# Reshaping a minibinder for a VWFA domain-containing protein

The target is a VWFA domain-containing protein from Micromonosporaceae, and the binder is a minibinder.

Target sequence: MYVLADASGSTVRDGFHEGVHLALPHLVHLADERDARFCLAAYGDDAGLRVALIGAGDLTVIPRIPAGGLSSLAAGLRVVAAAIEHDTSQLRSDGMEPGPPATLVLAHGLGTDRDEAVLEARRPLAGRLHVSAPGEDRLAFTGLGATVHPMRLGDAGTVAASVVTAARQAWPASGSTQ

Starting binder: MEEEKFGYREVKLGDNEVKVLFARNEKYLFASIVFSYGDFYYFVEKEFPPDADEDEAAEEIEKAANKLYEKVKAR

Modelled complex:
Amino acid sequence: MYVLADASGSTVRDGFHEGVHLALPHLVHLADERDARFCLAAYGDDAGLRVALIGAGDLTVIPRIPAGGLSSLAAGLRVVAAAIEHDTSQLRSDGMEPGPPATLVLAHGLGTDRDEAVLEARRPLAGRLHVSAPGEDRLAFTGLGATVHPMRLGDAGTVAASVVTAARQAWPASGSTQ
Amino acid sequence: MEEEKFGYREVKLGDNEVKVLFARNEKYLFASIVFSYGDFYYFVEKEFPPDADEDEAAEEIEKAANKLYEKVKAR
């Protein structure tokens, strides 16, 4: 499970930043329930890993993700693409065959990149791409070959519920409907 | 396919109010608190039976969160 969270300066509004952090224990719990590892990256002042790919079972402390800077989704996608390639190679060298990866982007707005830069960063990203974004921004993400999930802004609880709902759709239970 | 119903409560963490986020489905009620201290976010979480009472669950997770908060502050 790869989560890429917008941490730009604009995320301090409408409950986004607090709501994303409120959702984190539920995302970690979902990863554990899916027998999946958890990775968290952020894009704002810089783009980088905040939690490298780890087993979800005992993750109870995460570095604070300060909000600030401009929103470069392309930089964030490149970080996750590189992390997926590294992690896949490492798992195979350990004698494992990882399942296909999936990435959930938590976006607050369209960001500052040119469309071509985002498409170039998307191309090397292995696996499925999901985006949770405010309703007015949804069409901007459909061109990335992403499944787009609506996010309701307003307060942290509403944002957190939107995020957890998107994640459950992105990582559905195997056999739970049988 | 998996439907969840969300809820939240405000509880005390020391002198401050924090949110408990609930997610309920057919299998469980999951409750969590997130708080920041220093350079970190800390999580307290628990799985309850799917028919558990949210007010009772909130009291239990509030106690666990305050225990962790006091431990973190004492560093």

Everything said here about binding comes from a computed estimate of the interface, and the structures are modelled too; nothing has been measured.

## E2->I + F40->Y

The first trial pairs two substitutions. Binder E2, in the N-terminal loop, forms salt bridges with target R34 and R168 but also sits near E33, a like charge. Binder F40, on strand 4, packs against target loop residues V61 and P63.

Predicted affinity is essentially unchanged, so the incumbent stays. I2 gives up the salt bridges and only grazes R168, while Y40 keeps V61 and P63 and adds I62. Perhaps the lost charge pairing is offset by relief from E33, or by the tyrosine; the pair cannot tell us.

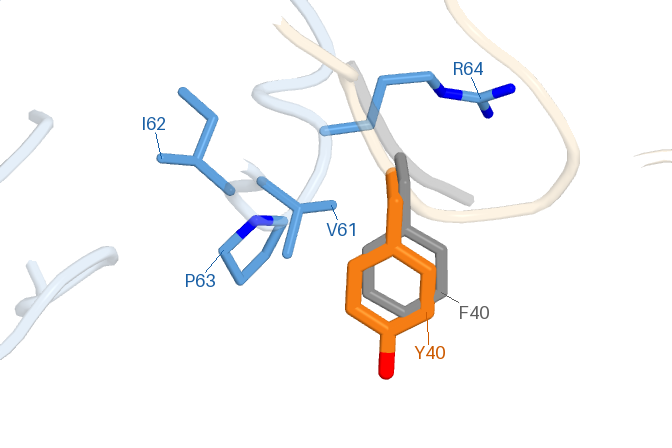
Binder F40->Y, with the old side chain in gray, the new one in orange, and target residues V61, I62, P63 and R64 in blue. Each close-up shows one of several predicted models, with close polar atoms joined by dashes; a bond that most other predictions lack is treated as absent in the text.

## E4->Y + L21->E

Binder E4, in the same loop, packs on target R168 and forms a salt bridge with it. L21, on strand 2, rests against helix residues L22 and H26, and its backbone hydrogen-bonds to H26.

Predicted affinity decreases sharply, and the substitutions are dropped. The model no longer places either residue with confidence, so there are no new contacts to read. A likely factor is charge: one substitution removes a negative partner for R168, and the other puts a negative group where a leucine met L22.

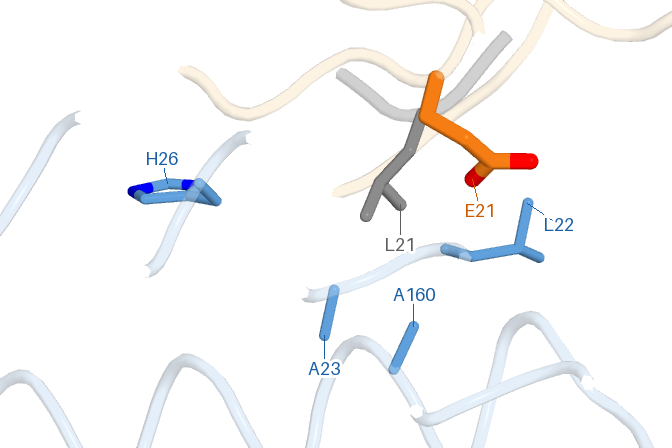
Binder L21->E beside target residues L22, A23, H26 and A160.

## M1->T + F30->Q

M1, at the start of the chain, has no steady contact with the target. F30, on strand 3, packs against target helix residues P25, H26 and H29.

Predicted affinity decreases, and the incumbent stays. T1 still has no steady contact. Q30 keeps H26 and H29 but loses P25, while binder Y41 picks up packing on I62. The polar glutamine probably suits this patch less well than an oily side chain, though M1->T changed at the same time.

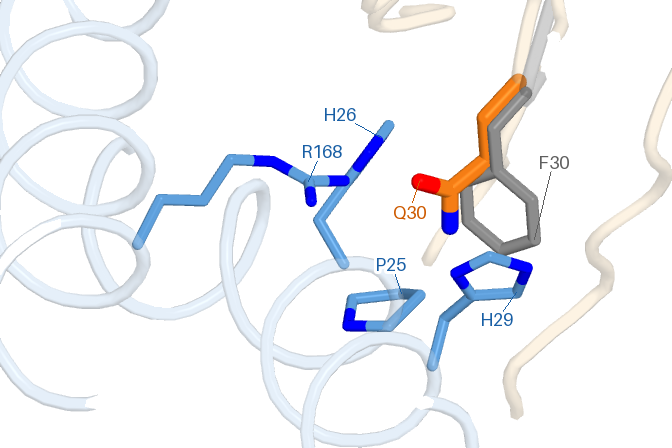
Binder F30->Q with target residues P25, H26, H29 and R168.

## V34->T + E45->W

V34, on strand 3, packs on target L22 and P25. E45, on strand 4, makes only slight contact with P25.

This trial comes out level in predicted affinity, and the incumbent stays. T34 now packs on H21, and its side chain hydrogen-bonds to H21's backbone; W45 packs on T60. The threonine trades oily contact for a polar one, which may explain the balance, but either substitution could be masking the other.

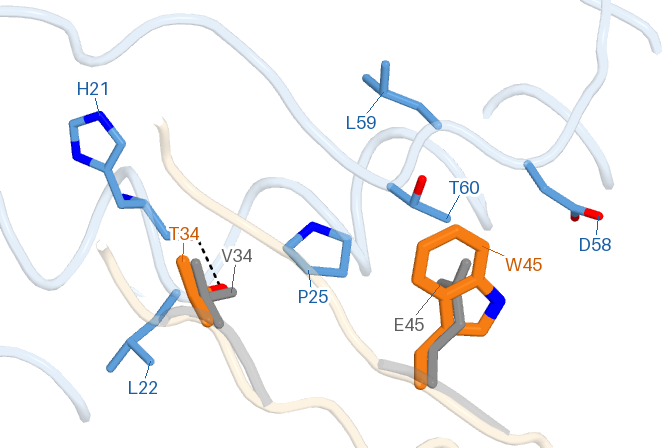
Binder V34->T and E45->W with target residues H21, L22, P25, D58, L59 and T60.

## S32->Q + Y42->M

S32, on strand 3, is small: it packs on target P25 and hydrogen-bonds to H26. Y42, on strand 4, packs on loop residue V61.

There is a large decrease in predicted affinity, and the incumbent holds. Neither new residue gets a reliable modelled position. Glutamine is much bulkier than serine and may not fit in the same space, but methionine also replaces an aromatic ring, so the blame stays shared.

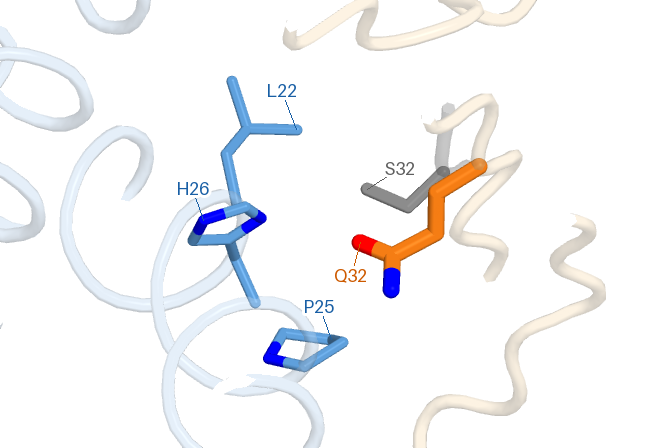
Binder S32->Q with target residues L22, P25 and H26.

## F40->H + Y42->L

Here are two neighbors on strand 4 again. F40 packs on target V61 and P63; Y42 packs on V61.

Predicted affinity decreases, and both substitutions are discarded. H40 keeps V61 but loses P63, while L42 still packs on V61. Histidine is more polar than phenylalanine, a plausible handicap beside valine and proline. Losing the tyrosine at 42 may matter too, even with its contact listed as before.

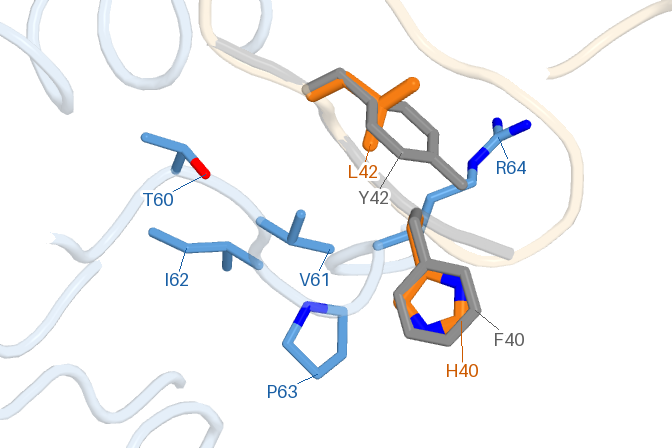
Binder F40->H and Y42->L with target residues T60, V61, I62, P63 and R64.

## L21->Y + Y28->R

L21 packs on target L22 and H26, with its backbone hydrogen bond to H26. Y28, on strand 3, packs on H29 and E33 and hydrogen-bonds to E33 and R168.

Predicted affinity falls a long way, and the incumbent remains. The model commits to no placement for Y21 or R28. An arginine at 28 could attract E33, but it would also bring positive charge toward R168, which probably counts against it. Tyrosine's extra bulk at 21 may add to the trouble.

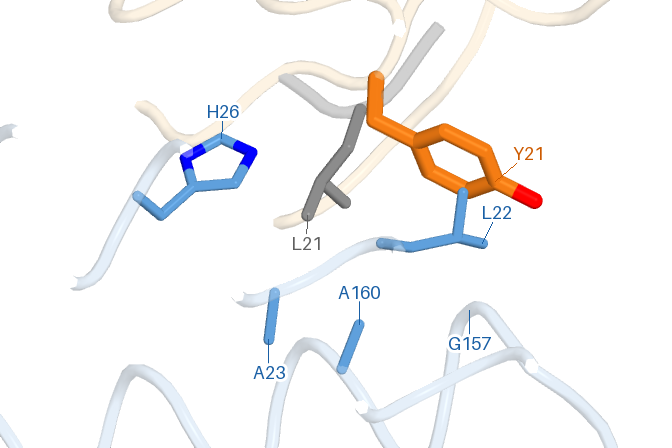
Binder L21->Y with target residues L22, A23, H26, G157 and A160.

## F30->P + S36->H

F30 returns, still packing on target P25, H26 and H29. S36, further along strand 3, makes only marginal contact with loop residue R64.

The result is a large decrease in predicted affinity, so neither substitution is kept. Neither new residue is modelled confidently. Proline in a strand is a well-known disruptor, because it lacks the backbone N–H that strand pairing uses. That is the likelier culprit, though H36 is not cleared.

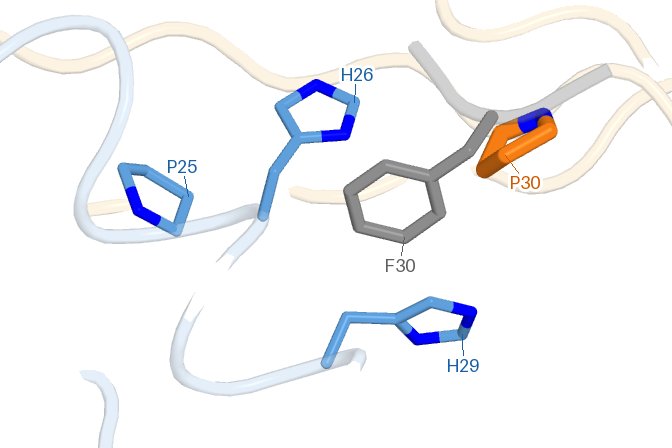
Binder F30->P with target residues P25, H26 and H29.

## F30->L + R75->Q

The same F30, with its packing on target P25, H26 and H29, is now replaced by leucine. R75, at the C-terminal end, has no steady target contact.

Predicted affinity increases, and both substitutions are carried forward. L30 keeps H26 and H29 but loses P25; Q75 still touches nothing steadily. Elsewhere, E45 gains packing on H29 and V34 loses L22. Q30 also lost P25 and fared worse, so that contact does not decide the matter. Leucine's oily character may be what helps, but the contacts alone don't explain the gain.

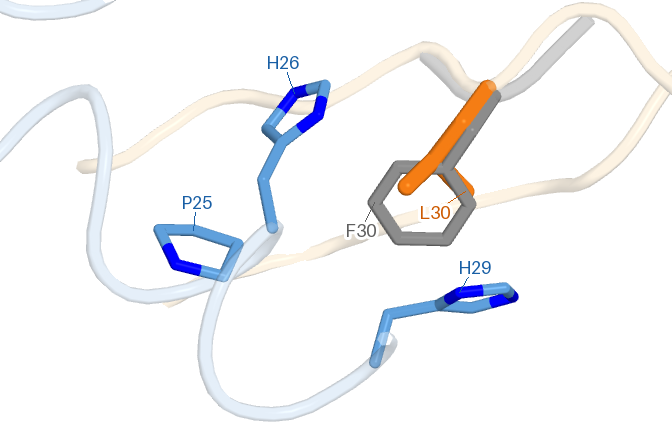
Binder F30->L with target residues P25, H26 and H29.

## V34->I + F40->Y

In the new incumbent, V34 packs on target P25, and F40 packs on V61, I62 and P63.

Predicted affinity increases again, and this pair becomes part of the incumbent. I34 now packs on H21, L22, L24 and P25. Y40 holds V61 and P63 but not I62, and F43 loses a backbone hydrogen bond with T60. The larger isoleucine, filling more of an oily patch, is the likelier source of the gain. F40->Y was also in the level first trial, but no trial tests either substitution alone.

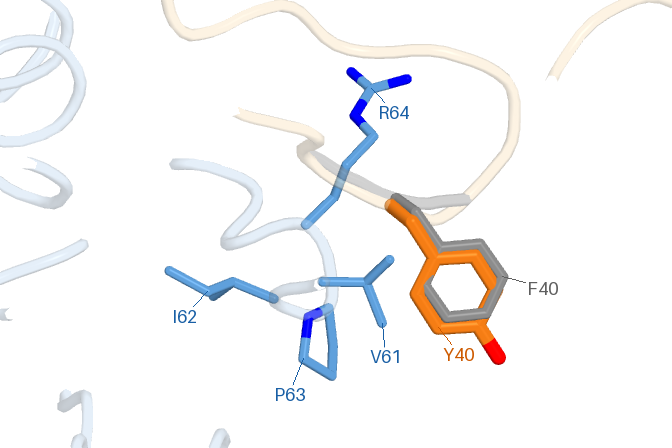
Binder F40->Y with target residues V61, I62, P63 and R64.

## F6->H + I34->L

F6, on strand 1, packs on target helix residues A161 and V164. I34 packs on H21, L22, L24 and P25.

Predicted affinity decreases, and the incumbent stays. H6 keeps both of its contacts, but L34 retains only H21 and P25. L21 gains A160, while F43 loses L59. Leucine is as oily as isoleucine, so shape may matter at 34; a more polar ring at 6 could contribute as well.

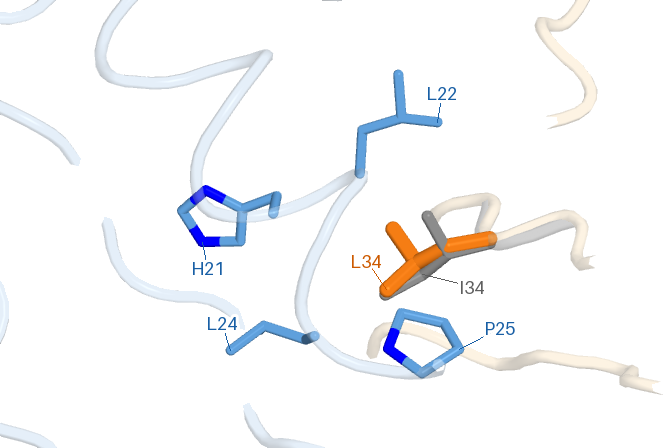
Binder I34->L with target residues H21, L22, L24 and P25.

## Y40->A + F43->T

Y40 packs on target V61 and P63. Its strand neighbor F43 packs on P25, L59, T60 and I62.

This costs a great deal of predicted affinity, and the incumbent is untouched. A40 only skims the loop. T43 still packs on P25 and has a backbone hydrogen bond with T60, but its packing on L59 and I62 is gone. Two aromatic side chains have become small ones, and the lost bulk is the probable reason.

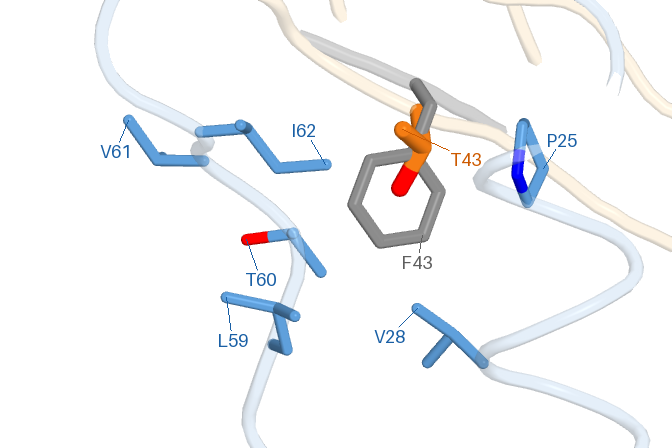
Binder F43->T with target residues P25, V28, L59, T60, V61 and I62.

## L21->Q + N25->Q

L21 packs on target H26 and makes its backbone hydrogen bond there. N25, also on strand 2, has only a faint contact with R168.

Predicted affinity drops heavily, and the incumbent survives. Yet Q25 gains packing and a hydrogen bond to R168, E3 forms a salt bridge with R152, and E4 packs on V164 and T165. Against that, Q21 packs on L22 but loses H26, and E2 loses its salt bridge with R168. The polar side chain at 21 may be the costly part; new polar contacts elsewhere do not rescue the design.

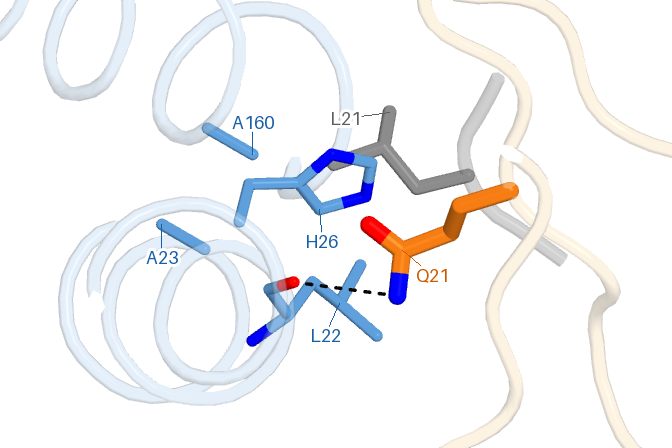
Binder L21->Q with target residues L22, A23, H26 and A160.

## E4->N + F43->V

E4 packs on target R168 and forms its salt bridge there. F43 packs on P25, L59, T60 and I62.

Again the decrease in predicted affinity is large, and nothing is carried forward. N4 still packs on R168 but, being neutral, has no salt bridge. V43 keeps P25 and T60, gains a backbone hydrogen bond with T60, and loses L59 and I62. L21 gains A160, and E47 loses packing on H29. Lost charge at 4 and lost bulk at 43 are both plausible causes.

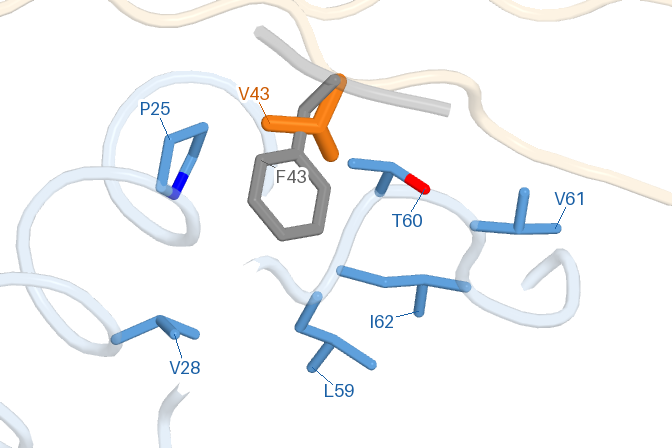
Binder F43->V with target residues P25, V28, L59, T60, V61 and I62.

## F6->Q + D39->W

F6 packs on target A161 and V164. D39, in the loop before strand 4, shares a backbone hydrogen bond with R64.

Predicted affinity decreases strongly, and the incumbent stays. Q6 keeps its packing and even adds a hydrogen bond to T165; W39 retains the backbone bond; L21 gains A160. On paper the contacts look no poorer, so they do not explain the result. A polar side chain against alanine and valine is one possible cost, and exchanging a charged residue for a large aromatic is another.

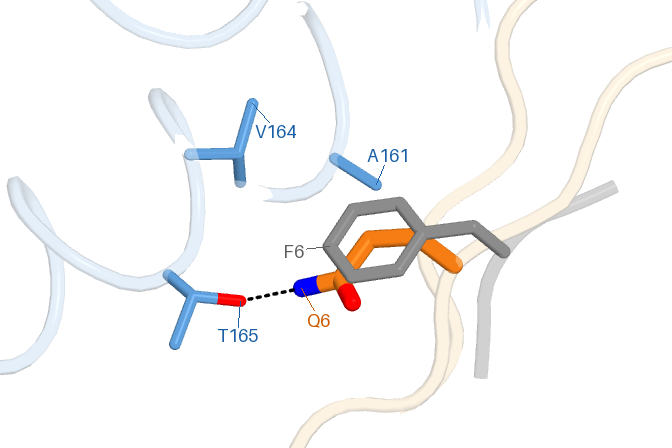
Binder F6->Q with target residues A161, V164 and T165.

## Y8->T + S36->Q

Y8, on strand 1, packs on target G157. S36 makes marginal contact with R64.

Predicted affinity increases, and both substitutions join the incumbent. T8 only brushes L22 and G157, while Q36 now packs on R64 and L21 gains A160. The longer, neutral glutamine reaching R64 is a reasonable explanation. The A160 contact is a weak one, since it also appeared in trials that lost ground.

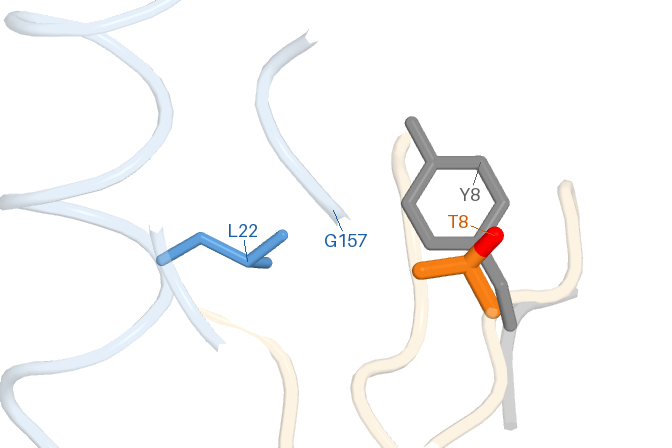
Binder Y8->T with target residues L22 and G157.

## F22->L + E45->Q

F22, on strand 2, has only slight contact with target H26. E45 packs on H29.

Predicted affinity holds steady, so the incumbent is kept. L22 of the binder touches H26 as lightly as before. Q45 packs on P25 and H29, and its side chain hydrogen-bonds to P25's backbone. F43 gains V28, and E47 is no longer close to the like charge of E33. These look like improvements, yet the prediction does not reward them, and the contacts don't say why.

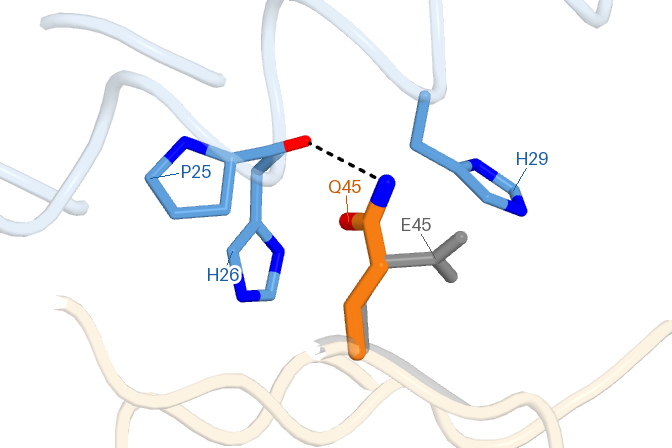
Binder E45->Q with target residues P25, H26 and H29.

## The final design

The best design is therefore the incumbent from the Y8->T + S36->Q trial. It also carries F30->L, R75->Q, V34->I and F40->Y, and its predicted affinity is far higher than the starting design's.

Final binder: MEEEKFGTREVKLGDNEVKVLFARNEKYLLASIIFQYGDYYYFVEKEFPPDADEDEAAEEIEKAANKLYEKVKAQ

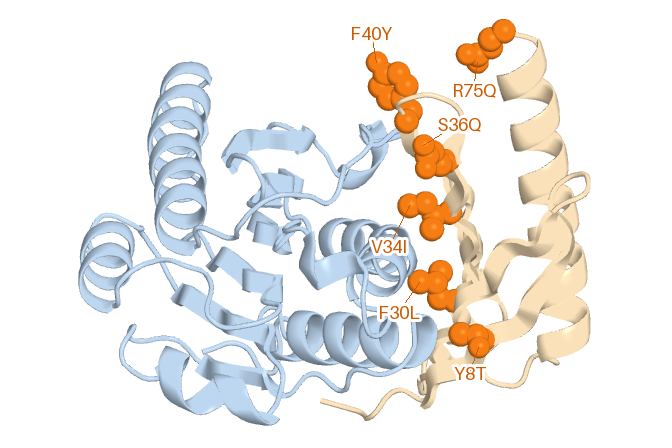
The whole final complex, with the target in pale blue, the binder in pale orange, and the side chains that differ from the start as orange spheres.

## What this target wants from a binder

The predictions favor an oily center against the target helix around H21 to H29. Binder position 21 looks best as leucine: glutamate, tyrosine and glutamine all coincide with large losses, though always alongside another substitution. Position 30 favors leucine, with glutamine and proline faring worse. Position 34 favors isoleucine; threonine is tolerated in its trial, and leucine sits in a losing pair.

Against the target loop from L59 to R64, the predictions favor large aromatics: phenylalanine at 43, and tyrosine or phenylalanine at 40. Tyrosine at 42 is also worth keeping, as both trials that replace it lose ground. Glutamine at 36, near R64, comes with a gain.

At the edge, a negative residue at 4 suits R168, and tyrosine at 28 can serve both E33 and R168. Phenylalanine at 6 and the small serine at 32 also appear worth preserving. Position 45 is more forgiving.

What to avoid, on these predictions, is polar or charged groups at 21 and 30, proline within strand 3, and shrinking the aromatics at 40 and 43. Because substitutions arrived in pairs, each of these lessons is a lean rather than a proof, and a longer list of contacts does not by itself promise a better predicted binder.